Mutational analysis of a minibinder against a Fluviispira LprI-domain protein

The target was the lysozyme inhibitor LprI N-terminal domain-containing protein from Fluviispira.

Target sequence: MIKLIKMAIVITPILFVTNSFSQEMSMTERNQIEQDCNASNQRNMEILRAYGNRTVSAETLLQKCINSRIEISIFNSYNTIENTQELYSYTVSALENKLAELQNINTPESILEYKCLEKQKFAIEFATLANESFLKRALITANNLLRFNCDK

Starting binder sequence: MKELLEALKELIYDMIMNDPIDPRKFREEIKDALRKVKEAKNDEEGREALIKLIKEFIKEIESNE

Predicted complex (target, then binder):
């Protein structure tokens, strides 16, 4: 009787581990992102057409929206700073330090990274004037670029 | 109607962050538009300020293509 109870306990933990599928949750999250971005993209294209846009494609806007939502998910996987003002101070300091380092290297790669991060630093400056939502999005992008690679 | 205002703000943010727009070139225009939104007497004035900025951005994007 005791041996049967011990075997049941061991089997139960194994079944719980094998039923955790982050890939399925990731695909579900991706599908939701695509659905949300399609709705937002339709709204943005209607505005652009109303004000004379003929050159910005719906596919480009859709991909930008998808990438932005993926950036939020990535940032949330490593960020420990919850206060927006604290995140701002950290992010601006890190950007300034990295830009200074890149100016001393002078390779094609460092020049591209410098231009990429400099644009992001300016976006943060102007996002501070917009509202906290825009500032937080700009800080998220900046931290991802600092952590991974700003070469686009 | 606030949904349209928020859609315009979202579009401007996406253009600043993701399009080939040099924010140095538009620094004063961005500041002026955001100030006008804060000071607007009604939603229409806020929307007009954002639409003006969007038109300037579209012109810049088209000139770069």
């Amino acid at each position: 009787m005791i041996k049967l109870i011990k075997m049941a306990i061991v089997i139960t933990p194994i079944l719980f581990v094998t039923n955790s599928f982050s890939q399925e949750m990731s695909m579900t999250e991706r599908n939701q992102i695509e659905q949300d971005c399609n709705a937002s993209n339709q709204r943005n294209m209607e505005i652009l057409r109303a004000y004379g846009n003929r050159t910005v494609s719906a596919e480009t806007l859709l991909q930008k929206c998808i990438n932005s939502r993926i950036e939020i998910s990535i940032f949330n996987s490593y960020n420990t700073i919850e206060n927006t003002q604290e995140l701002y101070s950290y992010t601006v300091s890190a950007l300034e330090n990295k830009l200074a380092e890149l100016q001393n290297i002078n390779t094609p790669e460092s020049i591209l990274e410098y231009k990429c991060l400099e644009k992001q630093k300016f976006a943060i400056e102007f996002a501070t004037l917009a509202n906290e939502s825009f500032l937080k999005r700009a800080l998220i992008t900046a931290n991802n670029l600092l952590r991974f690679n700003c070469d686009k | 109607m606030k949904e349209l205002l928020e859609a315009l703000k979202e579009l401007i943010y996406d253009m600043i962050m993701n399009d080939p727009i040099d924010p140095r070139k538009f620094r004063e225009e961005i500041k002026d538009a955001l100030r006008k939104v804060k000071e607007a007497k009604n939603d229409e004035e806020g929307r007009e300020a954002l639409i003006k900025l969007i038109k300037e951005f579209i012109k810049e994007i088209e000139s770069n293509e």

None of these binders was made or assayed, and all structures and binding effects are predictions.

Step 1 combined L4→E + E10→D in binder helix 1 with I51→L in helix 3 and was predicted to be tolerated, with essentially no change. Neither design had a reliable binding mode, so no contacts could be compared. The starting sequence remained the reference.

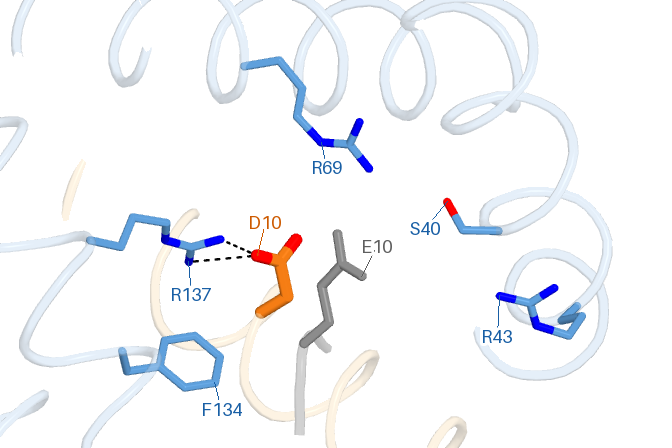
E10→D near target R43, F134 and R137, with the old side chain in gray, the new one in orange and target residues in blue. In every panel, a dashed line is a polar contact in that particular model; the description keeps to bonds found in a majority of the models.

Step 2, D14→R + N18→S in helix 1 + I30→R in helix 2, underperformed in silico and was discarded. The binder's placement stayed uncertain, leaving no contacts to explain the decline.

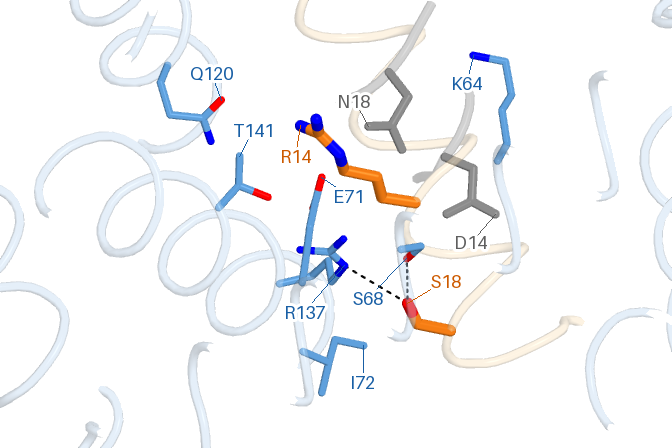
D14→R + N18→S with target K64, S68, Q120 and R137.

In step 3, N18→F in helix 1 + K31→R in helix 2 was predicted to be advantageous. A defined complex appeared, in which F18 lay against target L61, K64, C65 and S68 and formed a backbone hydrogen bond with K64. R31 made a salt bridge to target E125. The aromatic ring may have supplied a nonpolar anchor that asparagine could not, although the mutations were not examined separately. This design became the reference.

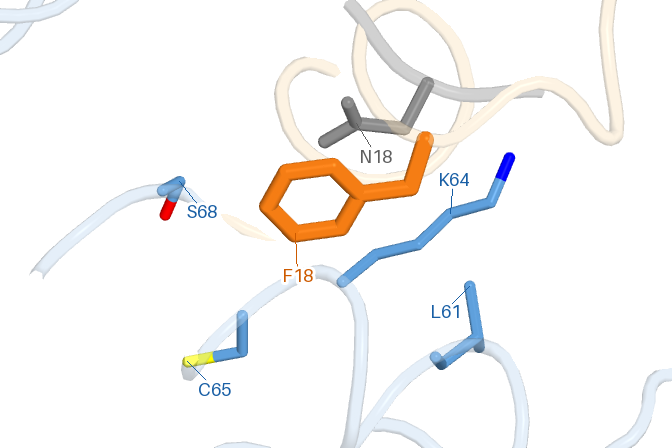
N18→F with target L61, K64, C65 and S68.

Step 4 introduced K9→A + M17→A in helix 1 + K38→Y in helix 2, and predicted binding was much stronger. Position 9 exchanged target A130 for L129. M17 had rested on target Q120, A123 and T141, whereas A17 made a backbone hydrogen bond with Q120. Position 38 had no persistent contact in either form. Binder E6, I16 and I30 gained target A130, K119 and F122, respectively, while Y13 and F18 lost some partners. Trimming two long side chains plausibly let helix 1 settle more favorably. All three mutations entered the reference.

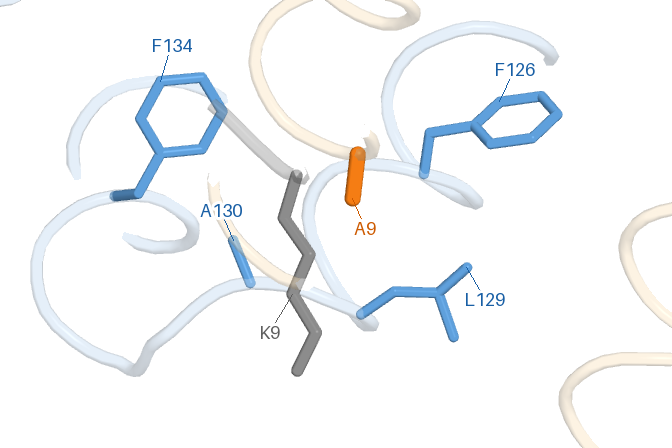
K9→A with target F126, L129, A130 and F134.

Step 5, E10→F + F18→W in helix 1 + V37→Y in helix 2, was predicted to be severely damaging and was dropped. In the reference, E10 paired with target R43 and touched F134, F18 contacted target K64 and T141, and V37 met target L129. The variant could not be placed reliably, possibly because it lost the salt bridge or crowded these sites with larger rings.

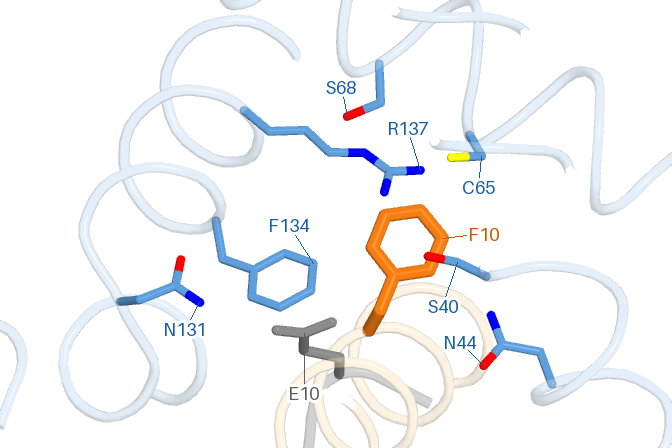
E10→F with target N44, N131, F134 and R137.

In step 6, Y13→R + R24→I + L53→H, one mutation per helix, underperformed by a wide margin in silico and was rejected. No dependable complex remained. Y13 had sat among target A123, F134 and A138, and L53 against target F126, nonpolar surroundings likely to disfavor arginine and histidine. Isoleucine also could not reproduce the salt bridge from R24 to target E118.

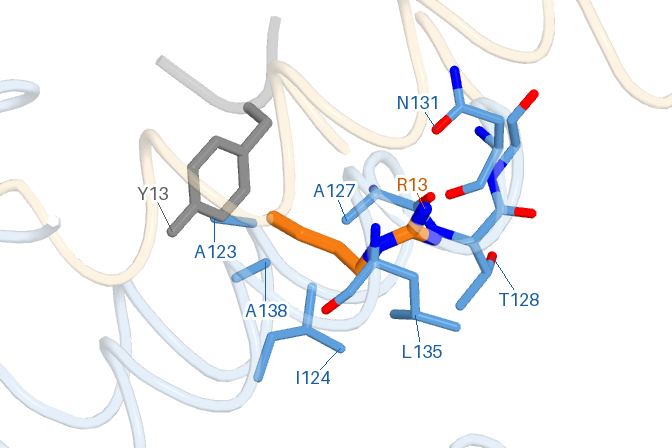
Y13→R, laid onto the earlier design's pose, with target A123, I124, A127 and A138.

Step 7, I12→V + D14→N in helix 1 + D19→F in the following loop, was expected to enhance affinity. V12 kept the contact with target F126, and position 14 traded a hydrogen bond to target N44 for packing against L61. F19 gave up the aspartate's salt bridge with target K119 but covered V56, T60 and L61 and made a backbone hydrogen bond with K119. Binder R24 gained a hydrogen bond to target Y114 and moved away from the like-charged K115, while binder R27 lost target E118 and F122. Burying nonpolar surface may have outweighed the lost ion pairs. The set was adopted as the reference.

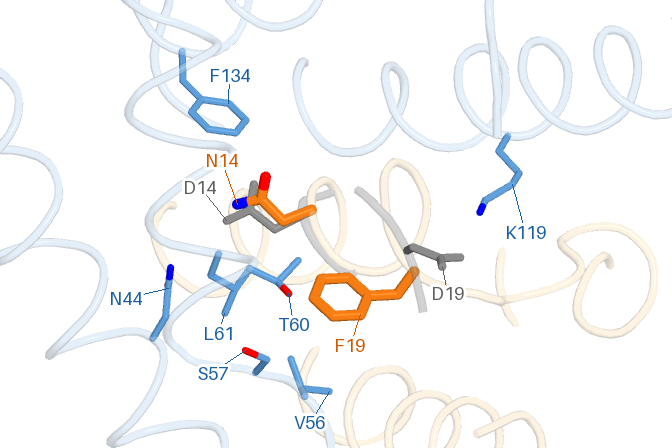
D19→F + D14→N with target N44, V56, T60, L61 and K119.

Step 8 shortened two side chains, L11→A in helix 1 + I61→V in helix 3, and predicted binding was weaker. L11 had nestled against target N44, I47 and L48, and binder I61 against target V56. Their replacements only grazed these partners, and new hydrogen bonds elsewhere apparently did not compensate. The reference was retained.

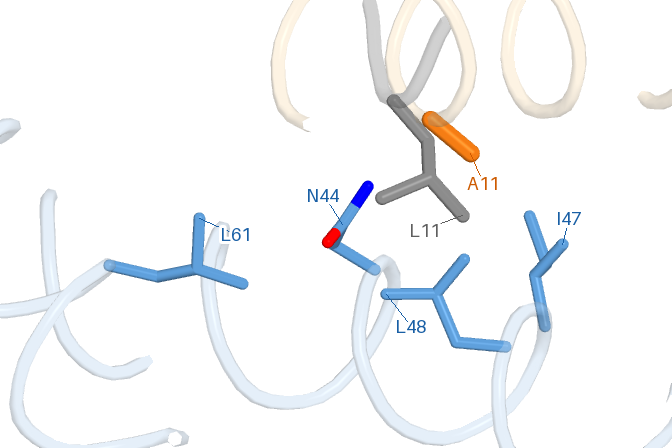
L11→A with target N44, I47, L48 and L61.

Step 9, E6→V in helix 1 + R24→Y in helix 2, was expected to reduce affinity sharply and was not kept. E6 had lain against target A130 and N131, and R24 had bonded to target Y114 and E118. The variant lacked a credible binding mode. As in step 6, losing the positive charge that faced E118 may have contributed.

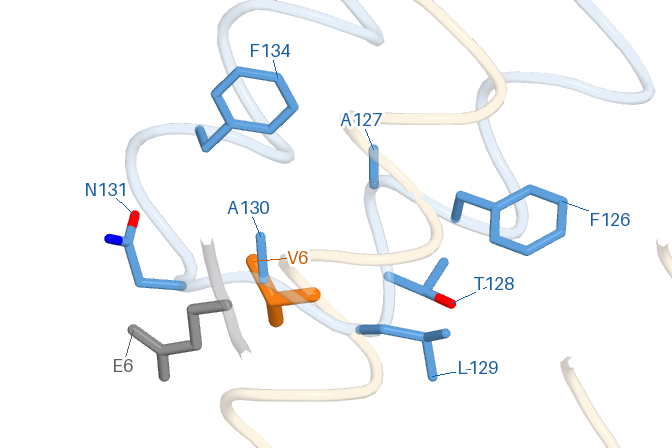
E6→V, laid onto the earlier design's pose, with target L129, A130 and N131.

For step 10, F18→D in helix 1 + L53→I in helix 3, predicted binding was far weaker, and the reference stood. D18 stayed against target K64, with a backbone hydrogen bond, but lost T141. I53 no longer engaged target F126, suggesting that branching near the backbone cost it the reach of leucine. Hydrogen bonds from binder A17 and R24 also disappeared.

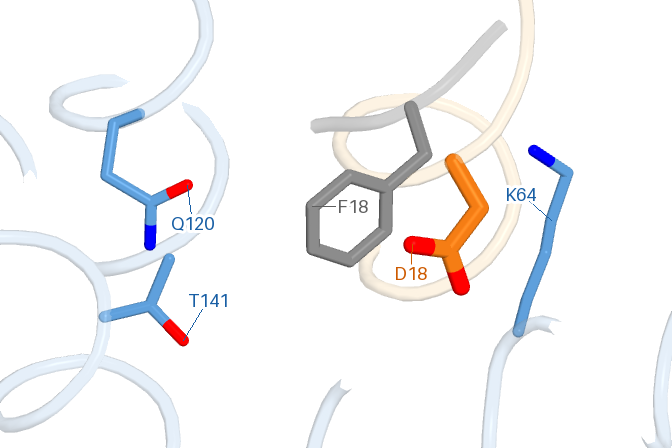
F18→D with target K64, Q120 and T141.

Step 11 comprised L11→F in helix 1 + P20→A in the loop + P23→S in helix 2. It underperformed in silico and was set aside. F11 retained target N44, I47 and L48, but binder A7 and L8 lost target R43 and I47, perhaps displaced by the larger ring. Position 20 remained marginal to the interface, while S23 gave up the proline's packing against target K119 and F122.

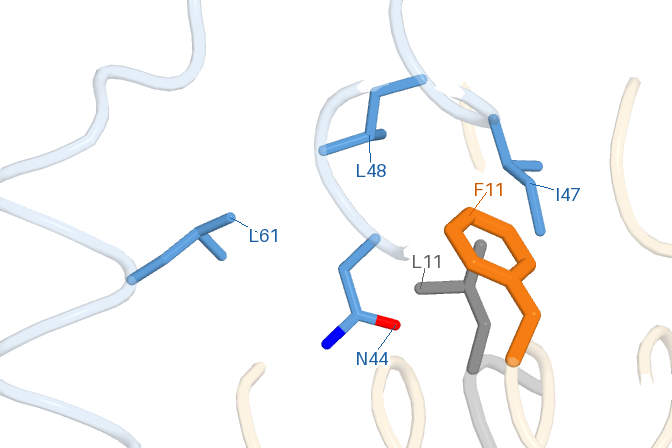
L11→F with target N44, I47, L48 and L61.

In step 12, E10→M in helix 1 + K55→D in helix 3 was predicted to be highly damaging and was abandoned. M10 still touched target A130 and F134 but could not pair with R43, and the short D55 lost the lysine's contact with target Y51. The binder shifted, releasing target R43, N44 and I47, so the salt bridge may have helped hold helix 1 in register.

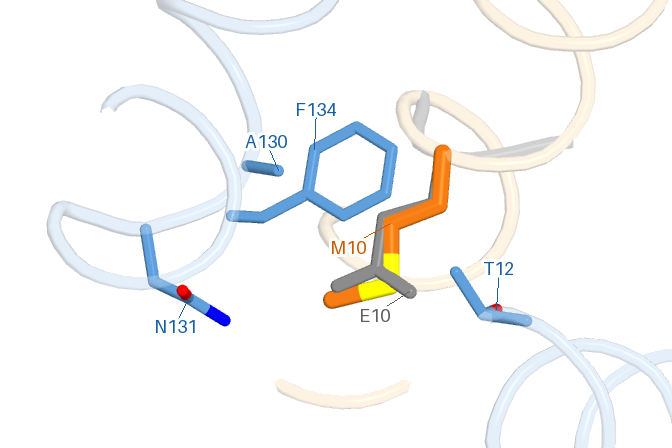
E10→M, with the old binder laid onto the new pose, near target A130, N131 and F134.

Step 13, L11→A + K25→P + E56→D, spanning the three helices, underperformed greatly in silico and was not adopted. A11 lost its hold on target N44, I47 and L48, and binder F19, R24 and I61 each lost a partner. Positions 25 and 56 had no lasting target contact before or after, although proline could have disturbed helix 2.

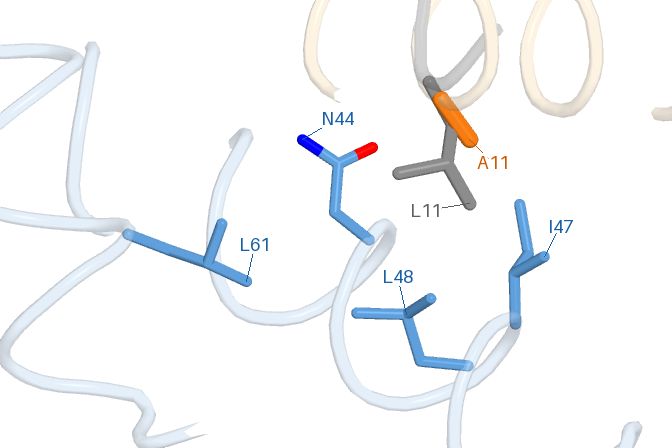
L11→A beside target N44, I47 and L48.

Step 14, L11→V + Y13→V in helix 1 + I51→L in helix 3, gave much weaker predicted binding and left the reference unchanged. V11 kept the same partners, and binder L51 still met target Y51. V13 lost target A123, I124 and A138, instead touching F126 and A127 alongside F134. Valine was probably too small to fill the tyrosine's site.

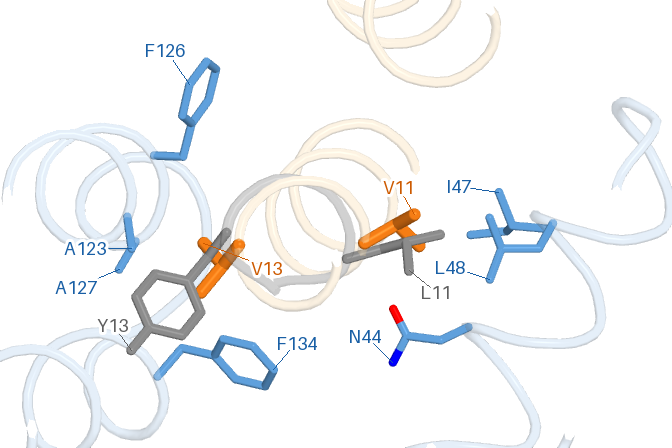
Y13→V + L11→V with target I47, L48, A123, F126 and F134.

Step 15, I16→E in helix 1 + I30→W in helix 2, was expected to reduce affinity drastically and was rejected. Both isoleucines had pressed against target F122 and F126, with I16 also reaching K119 and A123. No convincing complex formed, consistent with this patch accepting a buried charge or a bulky indole poorly.

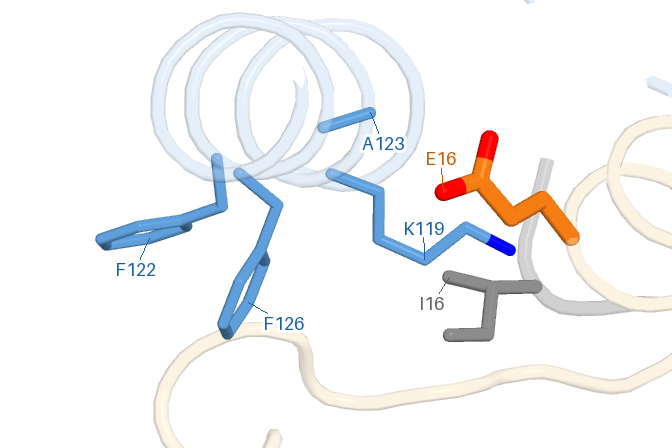
I16→E with target K119, F122, A123 and F126.

In step 16, E6→Q + L11→A in helix 1 + I54→A in helix 3 was predicted to be very damaging and was discarded. Q6 kept target A130 but not N131, A11 again lost its partners, and A54 lost a glancing contact with target L48. A new salt bridge from binder R27 to target E118 apparently did not offset the thinner packing.

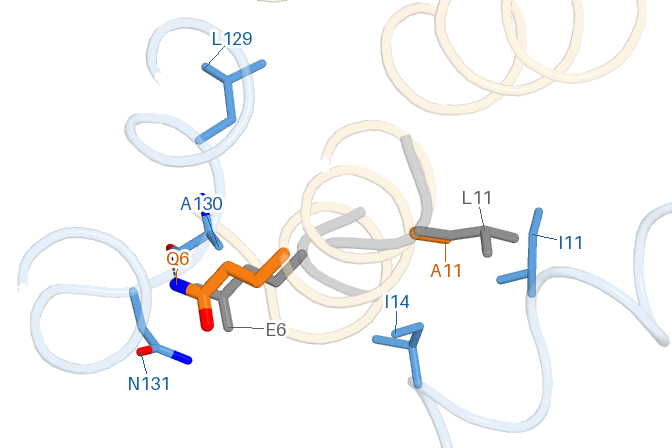
L11→A + E6→Q, with the old binder laid onto the new pose, near target L129, A130 and N131.

Step 17, F19→M in the loop + V37→A in helix 2 + I58→F in helix 3, strongly underperformed in silico and was dropped. The binder's position became uncertain. F19 had covered target V56, T60 and L61, V37 had met target L129, and I58 had fitted against target L48, Y51 and N53. Altered shape at any of these sites could have been responsible.

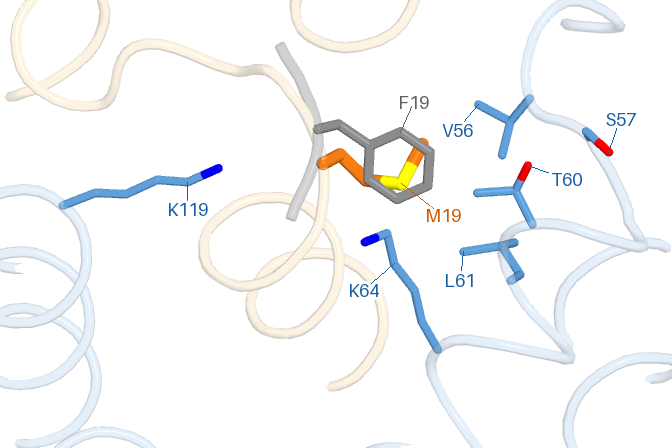
F19→M with target V56, T60, L61 and K119.

The best design was the step 7 reference, which carried the mutations of steps 3, 4 and 7, far outperformed the starting sequence in silico and had a confidently predicted interface.

Final binder sequence: MKELLEALAELVYNMIAFFPIDPRKFREEIRDALRKVYEAKNDEEGREALIKLIKEFIKEIESNE

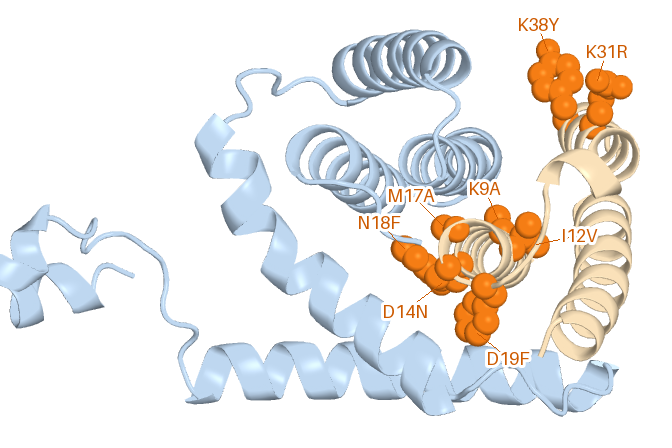
The final complex, with the target in pale blue, the binder in pale orange and side chains differing from the start as orange spheres.

Because mutations were always combined, individual preferences remain inferences. The predictions favored aliphatic binder residues V12, I16, I30 and L53 around target F122 and F126, and leucine at binder position 11 against target I47 and L48. They favored aromatic rings at binder Y13, F18 and F19, facing target F134, K64 and L61, respectively, with small residues at binder positions 9 and 17. Charge was favored where it had a partner, with binder E10 opposite target R43 and binder R24 opposite target E118. The predictions argued against removing these salt bridges, placing charge on the nonpolar patches, shrinking binder L11 or Y13, and putting larger rings into sites already filled.